# A minibinder for a DUF7575 domain-containing protein

The target was a DUF7575 domain-containing protein: MARCARCGGQVDERYRFCPWCAARQRSKIVEFFSPHPRDAGKALRVSRYLTDDPHVRFSVWNETGTAESAVSLTQQEAVRLARFLKPVRPPVSLRAVARQAVGRRRLRRPTRTG

The starting minibinder was: NNMSKKERKKLLRFILRKTKINIIIAEKAVEALKGFNEPKDLLKELKNLEKWVKRALKSNPSTKEVRKIYKYFKVLDGEAGKYARFLRDMQ

Predicted structure:
Amino acid sequence: MARCARCGGQVDERYRFCPWCAARQRSKIVEFFSPHPRDAGKALRVSRYLTDDPHVRFSVWNETGTAESAVSLTQQEAVRLARFLKPVRPPVSLRAVARQAVGRRRLRRPTRTG
Amino acid sequence: NNMSKKERKKLLRFILRKTKINIIIAEKAVEALKGFNEPKDLLKELKNLEKWVKRALKSNPSTKEVRKIYKYFKVLDGEAGKYARFLRDMQ
Repeated sequence: MARCARCGGQVDERYRFCPWCAARQRSKIVEFFSPHPRDAGKALRVSRYLTDDPHVRFSVWNETGTAESAVSLTQQEAVRLARFLKPVRPPVSLRAVARQAVGRRRLRRPTRTG
Repeated sequence: NNMSKKERKKLLRFILRKTKINIIIAEKAVEALKGFNEPKDLLKELKNLEKWVKRALKSNPSTKEVRKIYKYFKVLDGEAGKYARFLRDMQ
């Protein structure tokens, strides 16, 4: 038995949320992500640590519940990863990129200003 | 801010139905994620909520108690939803 820090109610140690006030009881948040079909039978487990040393751990788990690998990112790197994972537009054709670059290439002339 | 007796019973019956669905989801998650405590912990929390709601339905609970039940239900329902999406994508 533990006590909820927010309301003081007695809470079973296995509870992630206080039944009396719904407050989160753990500084660790875990979520599971299903794999692309290429990796069927595996899962990505992501743990967010909301401690005085905040960080995020990624681990790959197999069907037997054994971790195959793991890496932890600093909070800063986790934020950078989140931005990287945002959807992007499909690449435009190389000709389309070249046409755009030609139309804009002479707007910025090199100058020596220090 | 007081709910009628009819409104309290209606909400509790909704919570009970959805909690039973969420228990099935959690049981499937425990099976799919053997060796992990997180889905087992959710299942325990959901079964406790189910017992609480069943008792409340028999006891004509206050609006305050119903709101506490609903608040707890909301967080567990959100957690169960994460597993439901995971399980659907594992098919």

All structures and outcomes described here were computed, so every judgment of affinity is a prediction rather than a measurement.

## The binder loop and its neighbors

The first design changed binder Glu38 to Val and Val75 to Ile, and the result was a large decline in predicted binding against the starting sequence, which served as the reference. Glu38, in helix 2, had rested against target Val30 and formed a salt bridge with target Arg45, while Val75, in helix 3, had touched target Phe17. The variant could not be placed reliably on the target. Losing the salt bridge was a plausible cause, but the two mutations were not separated.

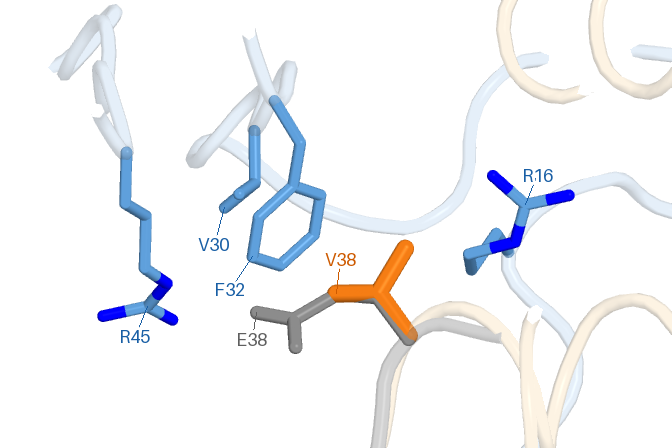
Glu38 to Val is overlaid on the reference pose, with the old side chain gray, the new one orange, and target Arg16, Val30, Phe32 and Arg45 blue. Dashes in these pictures mark polar contacts in a single prediction; the text follows the consensus of the predictions, so the two can differ.

Modeled next was Phe36 to Ile, which appeared to impair binding. In the reference, this binder loop residue lay against target Phe32, Arg45 and Trp61. Isoleucine kept both aromatic partners but lost Arg45, suggesting that the broad ring was needed to span all three.

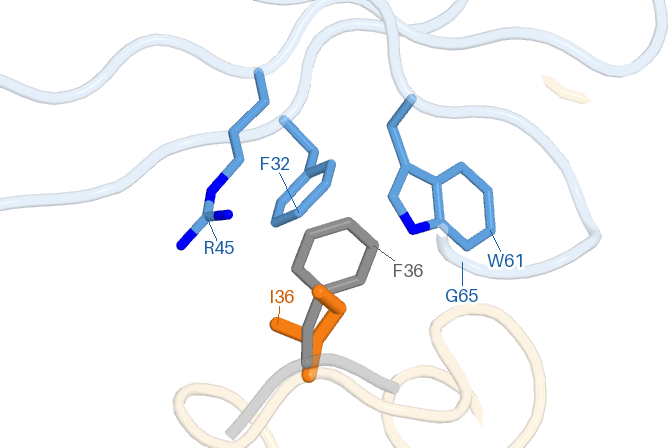
Phe36 to Ile is shown with target Phe32, Arg45, Trp61 and Gly65.

Combining Phe36 to Trp with Leu76 to Arg led to a large loss of predicted affinity, and no dependable binding mode emerged. Tryptophan may have been too bulky for the space among target Phe32, Arg45 and Trp61. Alternatively, since binder Leu76 had grazed target Arg16 and Phe17, arginine there may have brought like charges together.

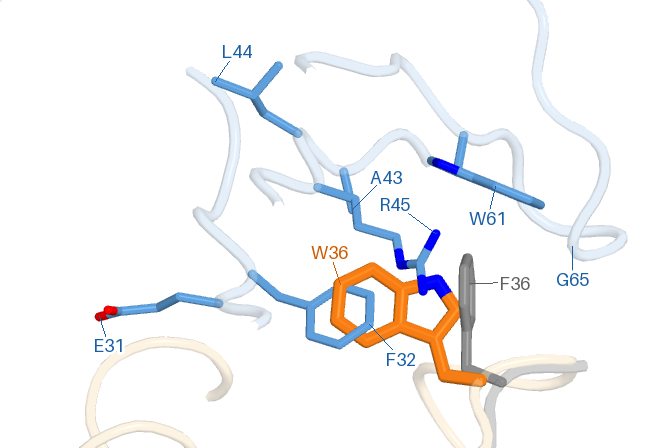
Phe36 to Trp is overlaid on the reference pose among target residues including Phe32, Arg45 and Trp61.

Glu38 to Asp was, by prediction, likely a major setback. Aspartate retains the negative charge but is one methylene shorter, and the variant had no convincing placement. The binder probably needed glutamate's reach to lie against target Val30 while pairing with Arg45.

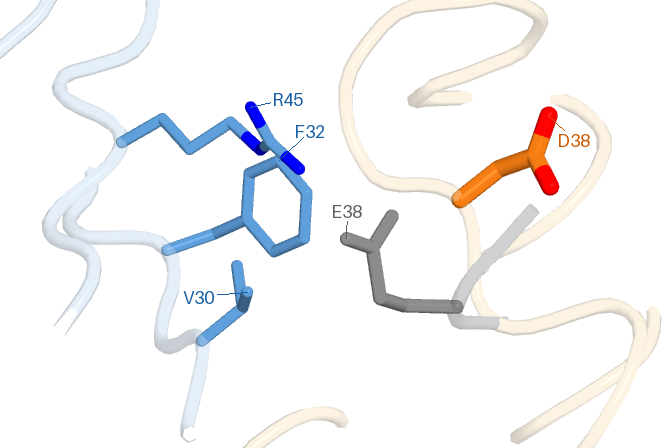
Glu38 to Asp is overlaid on the reference pose beside target Val30, Phe32 and Arg45.

With Phe36 to Leu and Tyr83 to Phe, the predicted interaction suffered. Leucine, like isoleucine, held target Phe32 and Trp61 but gave up Arg45. In helix 3, removing the hydroxyl of binder Tyr83 ended its steady contact with target Phe32. Either loss could have contributed.

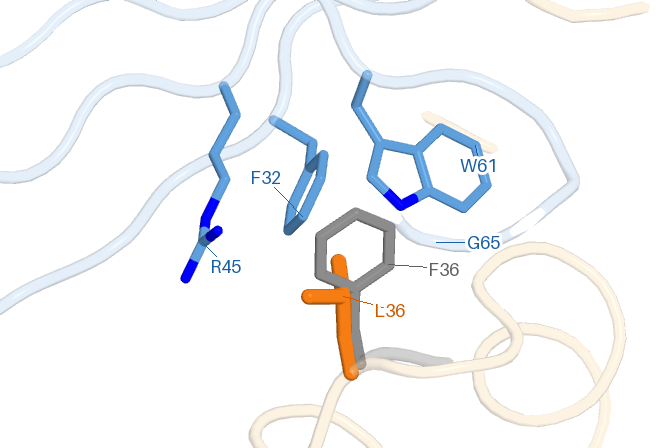
Phe36 to Leu is shown with target Phe32, Arg45, Trp61 and Gly65.

## The faces of helices 2 and 3

Glu45 to Met left predicted affinity greatly diminished relative to the reference. Binder Glu45 had nestled against target Tyr15 and Arg16, paired with the charge of Arg16, and hydrogen-bonded to the backbone of Arg16 and Phe17. Methionine offers packing but little polar bonding, which may explain why no trustworthy complex was obtained.

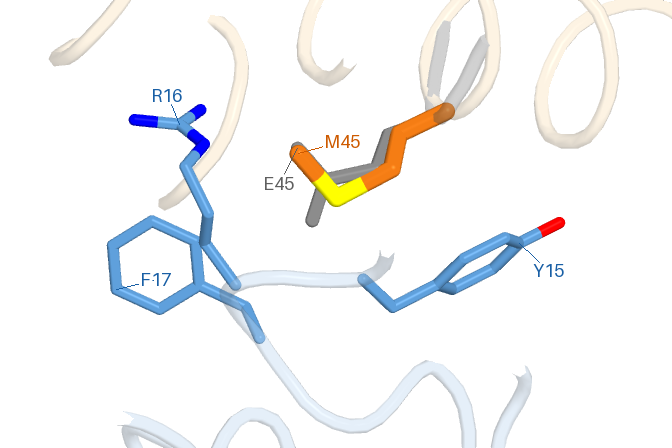
Glu45 to Met is overlaid on the reference pose beside target Tyr15, Arg16 and Phe17.

Introducing Tyr83 to Ile brought a decline in predicted binding. The shorter, branched side chain no longer made steady contact with target Phe32. Phenylalanine had also lost this contact, so the full length of tyrosine seemed to matter.

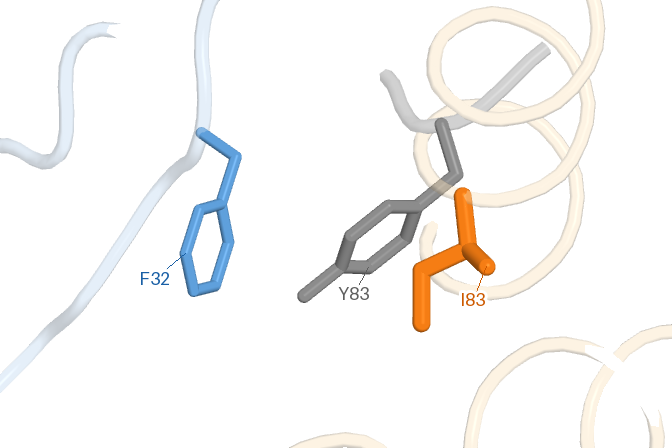
Tyr83 to Ile is shown with target Phe32.

When Lys82 to Ser was modeled, it appeared to impair binding severely. Binder Lys82 had leaned on target Glu31, and the variant's position on the target was uncertain. A long, positive side chain plausibly suited that acidic neighbor, although serine's weaker tendency to form helices could also have played a part.

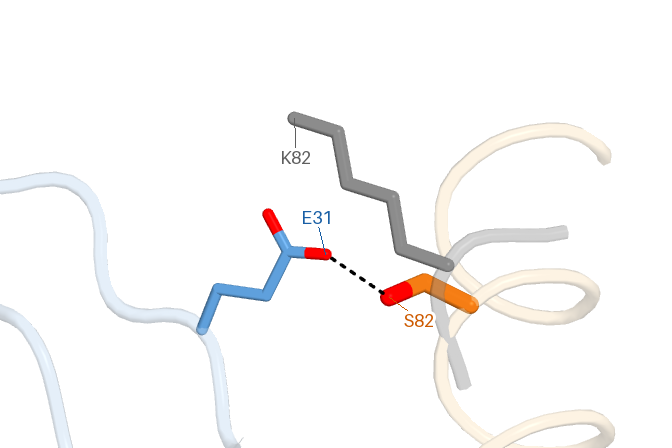
Lys82 to Ser is shown with target Glu31.

Glu45 to Gln gave approximate parity in predicted affinity and was not carried forward. Glutamine kept the contact with target Tyr15 and the hydrogen bonds to the backbone of Arg16 and Phe17. Binder positions 45 and 79 both lost their salt bridges to target Arg16, while binder Asp41 gained one. Set beside the methionine result, this suggested that the backbone hydrogen bonds mattered more than the charge at position 45.

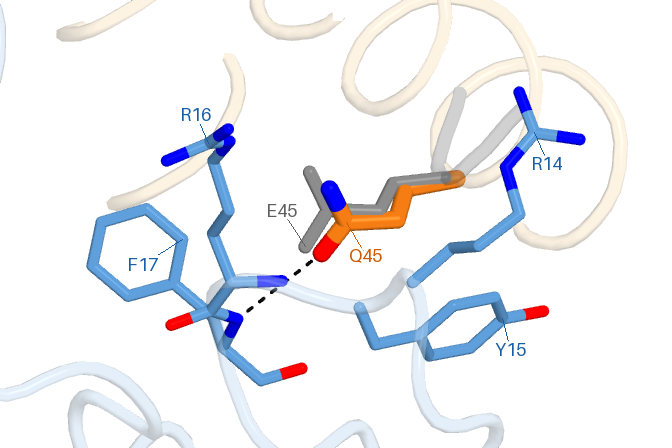
Glu45 to Gln is shown with target Arg14, Tyr15, Arg16 and Phe17.

Leu42 to Asp together with Val75 to Trp was likely a severe setback for predicted binding, and the modeled complex was unreliable. Binder Leu42 had only brushed target Arg16, so a charge there may have disturbed the binder's own packing. Tryptophan may instead have crowded target Phe17, where valine had fitted.

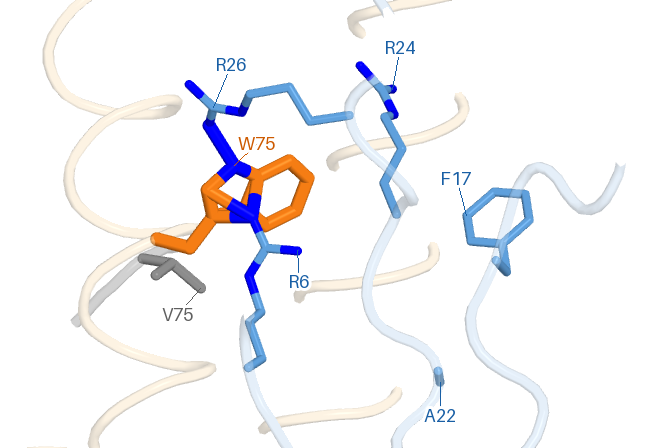
Val75 to Trp is shown with target Arg6, Phe17, Ala22, Arg24 and Arg26.

In the Glu38 to Met design, the predicted interaction suffered heavily, again without a well-defined binding mode. Methionine has roughly the reach of glutamate but cannot form a salt bridge with target Arg45. Since aspartate had supplied charge without reach, position 38 appeared to require both.

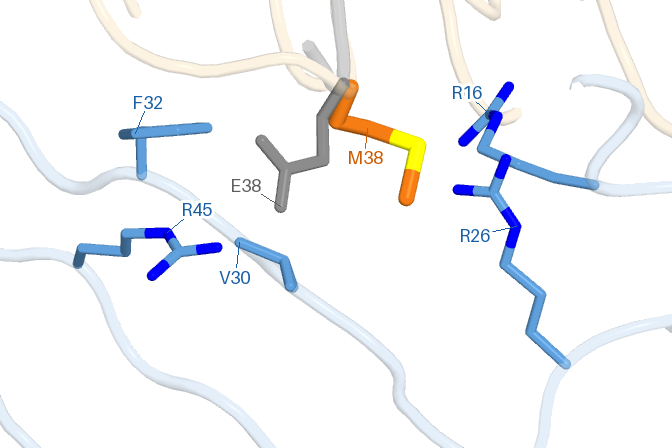
Glu38 to Met is overlaid on the reference pose among target residues including Val30, Phe32 and Arg45.

## Around target Gly65 and Tyr15

With Gly35 to Lys and Lys64 to Ser, predicted affinity improved, and this design became the reference. Neither original residue had made steady contact with the target. The new Lys35 reached from the binder loop to target Gly65, whereas Ser64, in helix 3, still had no partner. The added contact offered one explanation, but neither mutation was tested alone.

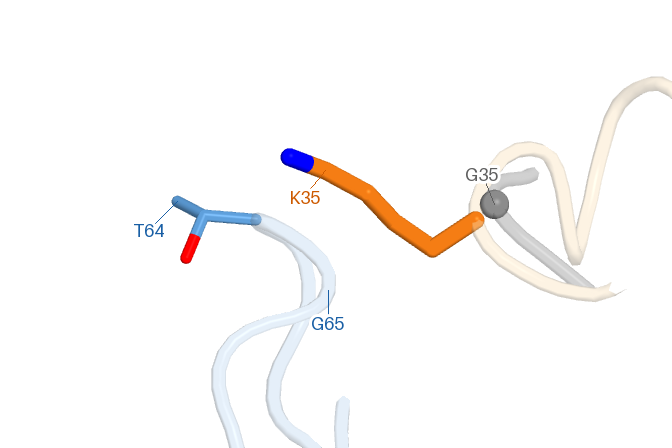
Gly35 to Lys is shown with target Thr64 and Gly65.

Adding Asn48 to Asp produced a further improvement in predicted binding, and the reference now carried all three mutations. Aspartate, like asparagine, touched target Tyr15 and hydrogen-bonded to it, possibly more strongly because a carboxylate is a good acceptor. Nearby, binder Lys44 gained packing against target Asp12 and was no longer close to the like charge of target Arg14. Binder Tyr72 also picked up a contact with target Tyr15.

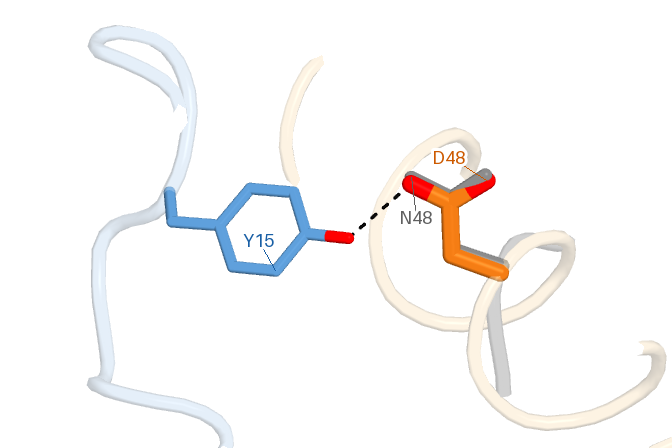
Asn48 to Asp is shown with target Tyr15.

The next model combined Asp48 to Glu with Val75 to Ala, and the pair appeared to weaken binding greatly. The longer glutamate still touched target Tyr15 but lost the hydrogen bond. Alanine still met target Phe17, though with a smaller side chain. Binder Asp41, Lys44 and Lys71 also lost packing against target Arg16, Asp12 and Cys21, respectively. The fit seemed to have loosened along both helices, and either mutation could have been responsible.

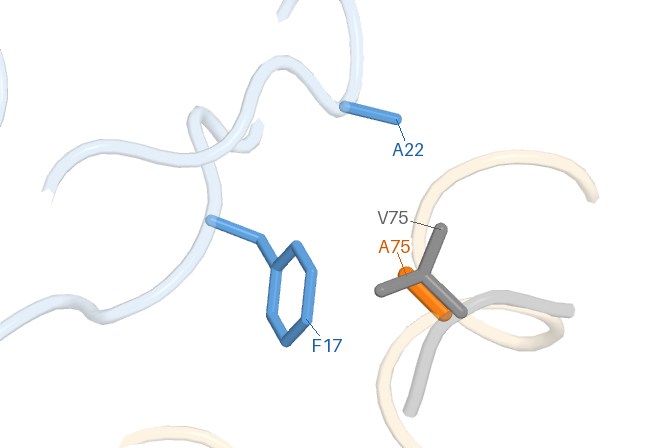
Val75 to Ala is shown with target Phe17 and Ala22.

## Helix 3 and the aromatic contacts

Ile69 to Val yielded about the same predicted affinity, and the reference stood. Neither side chain made steady contact with the target. Binder Tyr72 lost its contact with target Tyr15, which suggested that this contact contributed little.

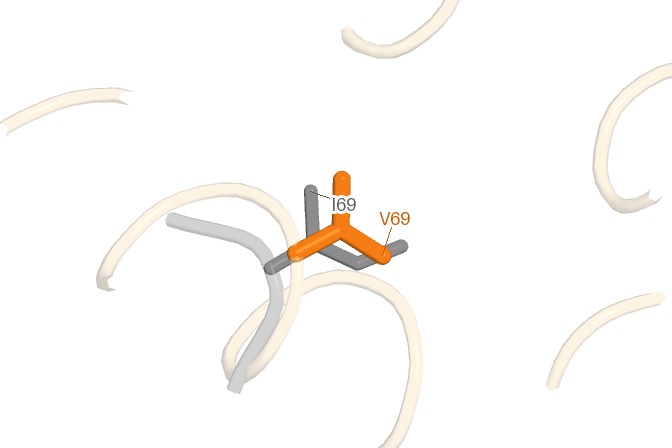
Ile69 to Val is shown with no target residue near enough to draw.

Tyr72 to Ile was likely neutral for predicted binding and was not retained. Tyrosine had covered target Tyr15, Phe17, Cys18 and Pro19, whereas isoleucine settled against Pro19 and Ala22. This stretch of target loop apparently accepted more than one form of hydrophobic packing.

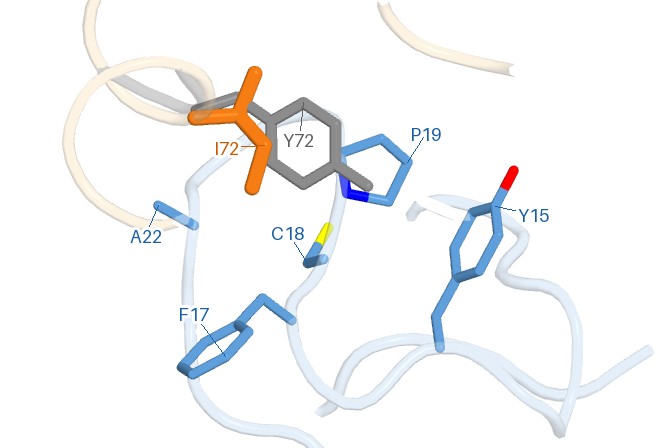
Tyr72 to Ile is shown with target Tyr15, Phe17, Cys18, Pro19 and Ala22.

When Phe36 to Asp accompanied Tyr72 to Ile, the predicted interaction suffered badly. Binder Asp36 formed a salt bridge with target Arg45 but gave up the packing against Phe32 and Trp61. Binder Glu38 lost its own bridge to Arg45 and paired with target Arg16 and Lys28 instead, while Ile72 lay against target Phe17 and Ala22. Because Tyr72 to Ile alone had changed little, Phe36 to Asp was the probable cause: a new ion pair seemed a poor exchange for the aromatic ring.

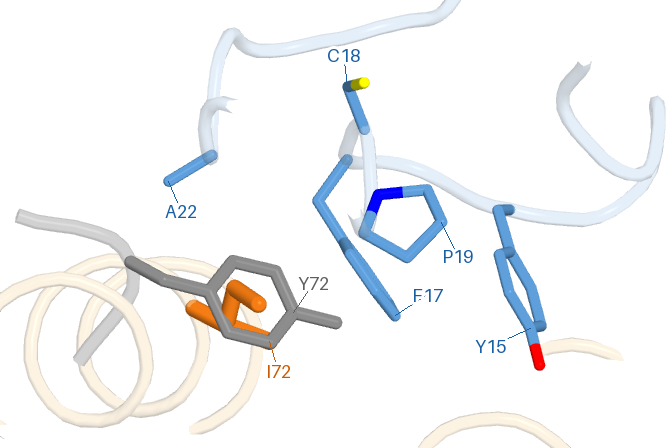
Tyr72 to Ile, in the double mutant, is shown with target Tyr15, Phe17, Cys18, Pro19 and Ala22.

## The interface as a whole

The best design carried Gly35 to Lys, Asn48 to Asp and Lys64 to Ser. Its interface was modeled with confidence, and its predicted binding was far better than that of the starting minibinder.

Its sequence was: NNMSKKERKKLLRFILRKTKINIIIAEKAVEALKKFNEPKDLLKELKDLEKWVKRALKSNPSTSEVRKIYKYFKVLDGEAGKYARFLRDMQ

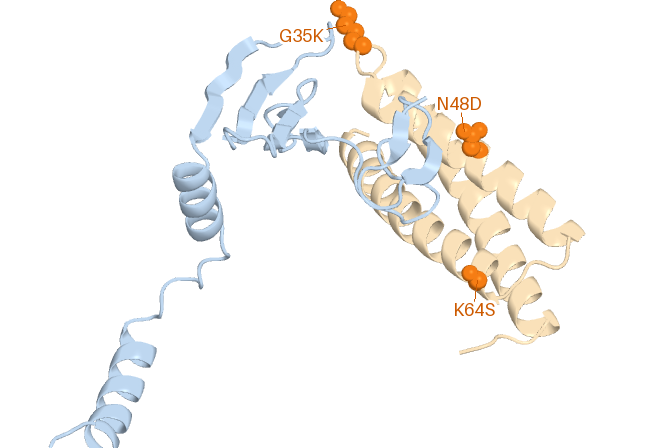
The final complex is shown with the target pale blue, the binder pale orange, and the side chains that differ from the start as orange spheres.

Against the target's strands, the predictions favored phenylalanine at binder position 36, spanning target Phe32, Arg45 and Trp61, and glutamate at 38, with the length and charge to pair with Arg45. They also favored tyrosine at 83 against target Phe32, and lysine at 82, which formed a salt bridge with target Glu31 in the final model.

Against the target's loops, they favored glutamate or glutamine at binder position 45 to hydrogen-bond to the backbone of target Arg16 and Phe17, and aspartate at 48 to bond to target Tyr15. Binder Lys35, which in the final model touched target Gly65 and bonded to the backbone of Thor64, was favored in combination with Ser64. Valine remained the safest choice at 75, against target Phe17, although its replacements were only tested alongside other mutations. Positions 69 and 72 tolerated the hydrophobic substitutions tried.

The predictions argued against replacing the ring at binder position 36 with an aliphatic or acidic group, shortening or neutralizing Glu38, removing the hydrogen-bonding group at 45, and trimming Lys82 or Tyr83.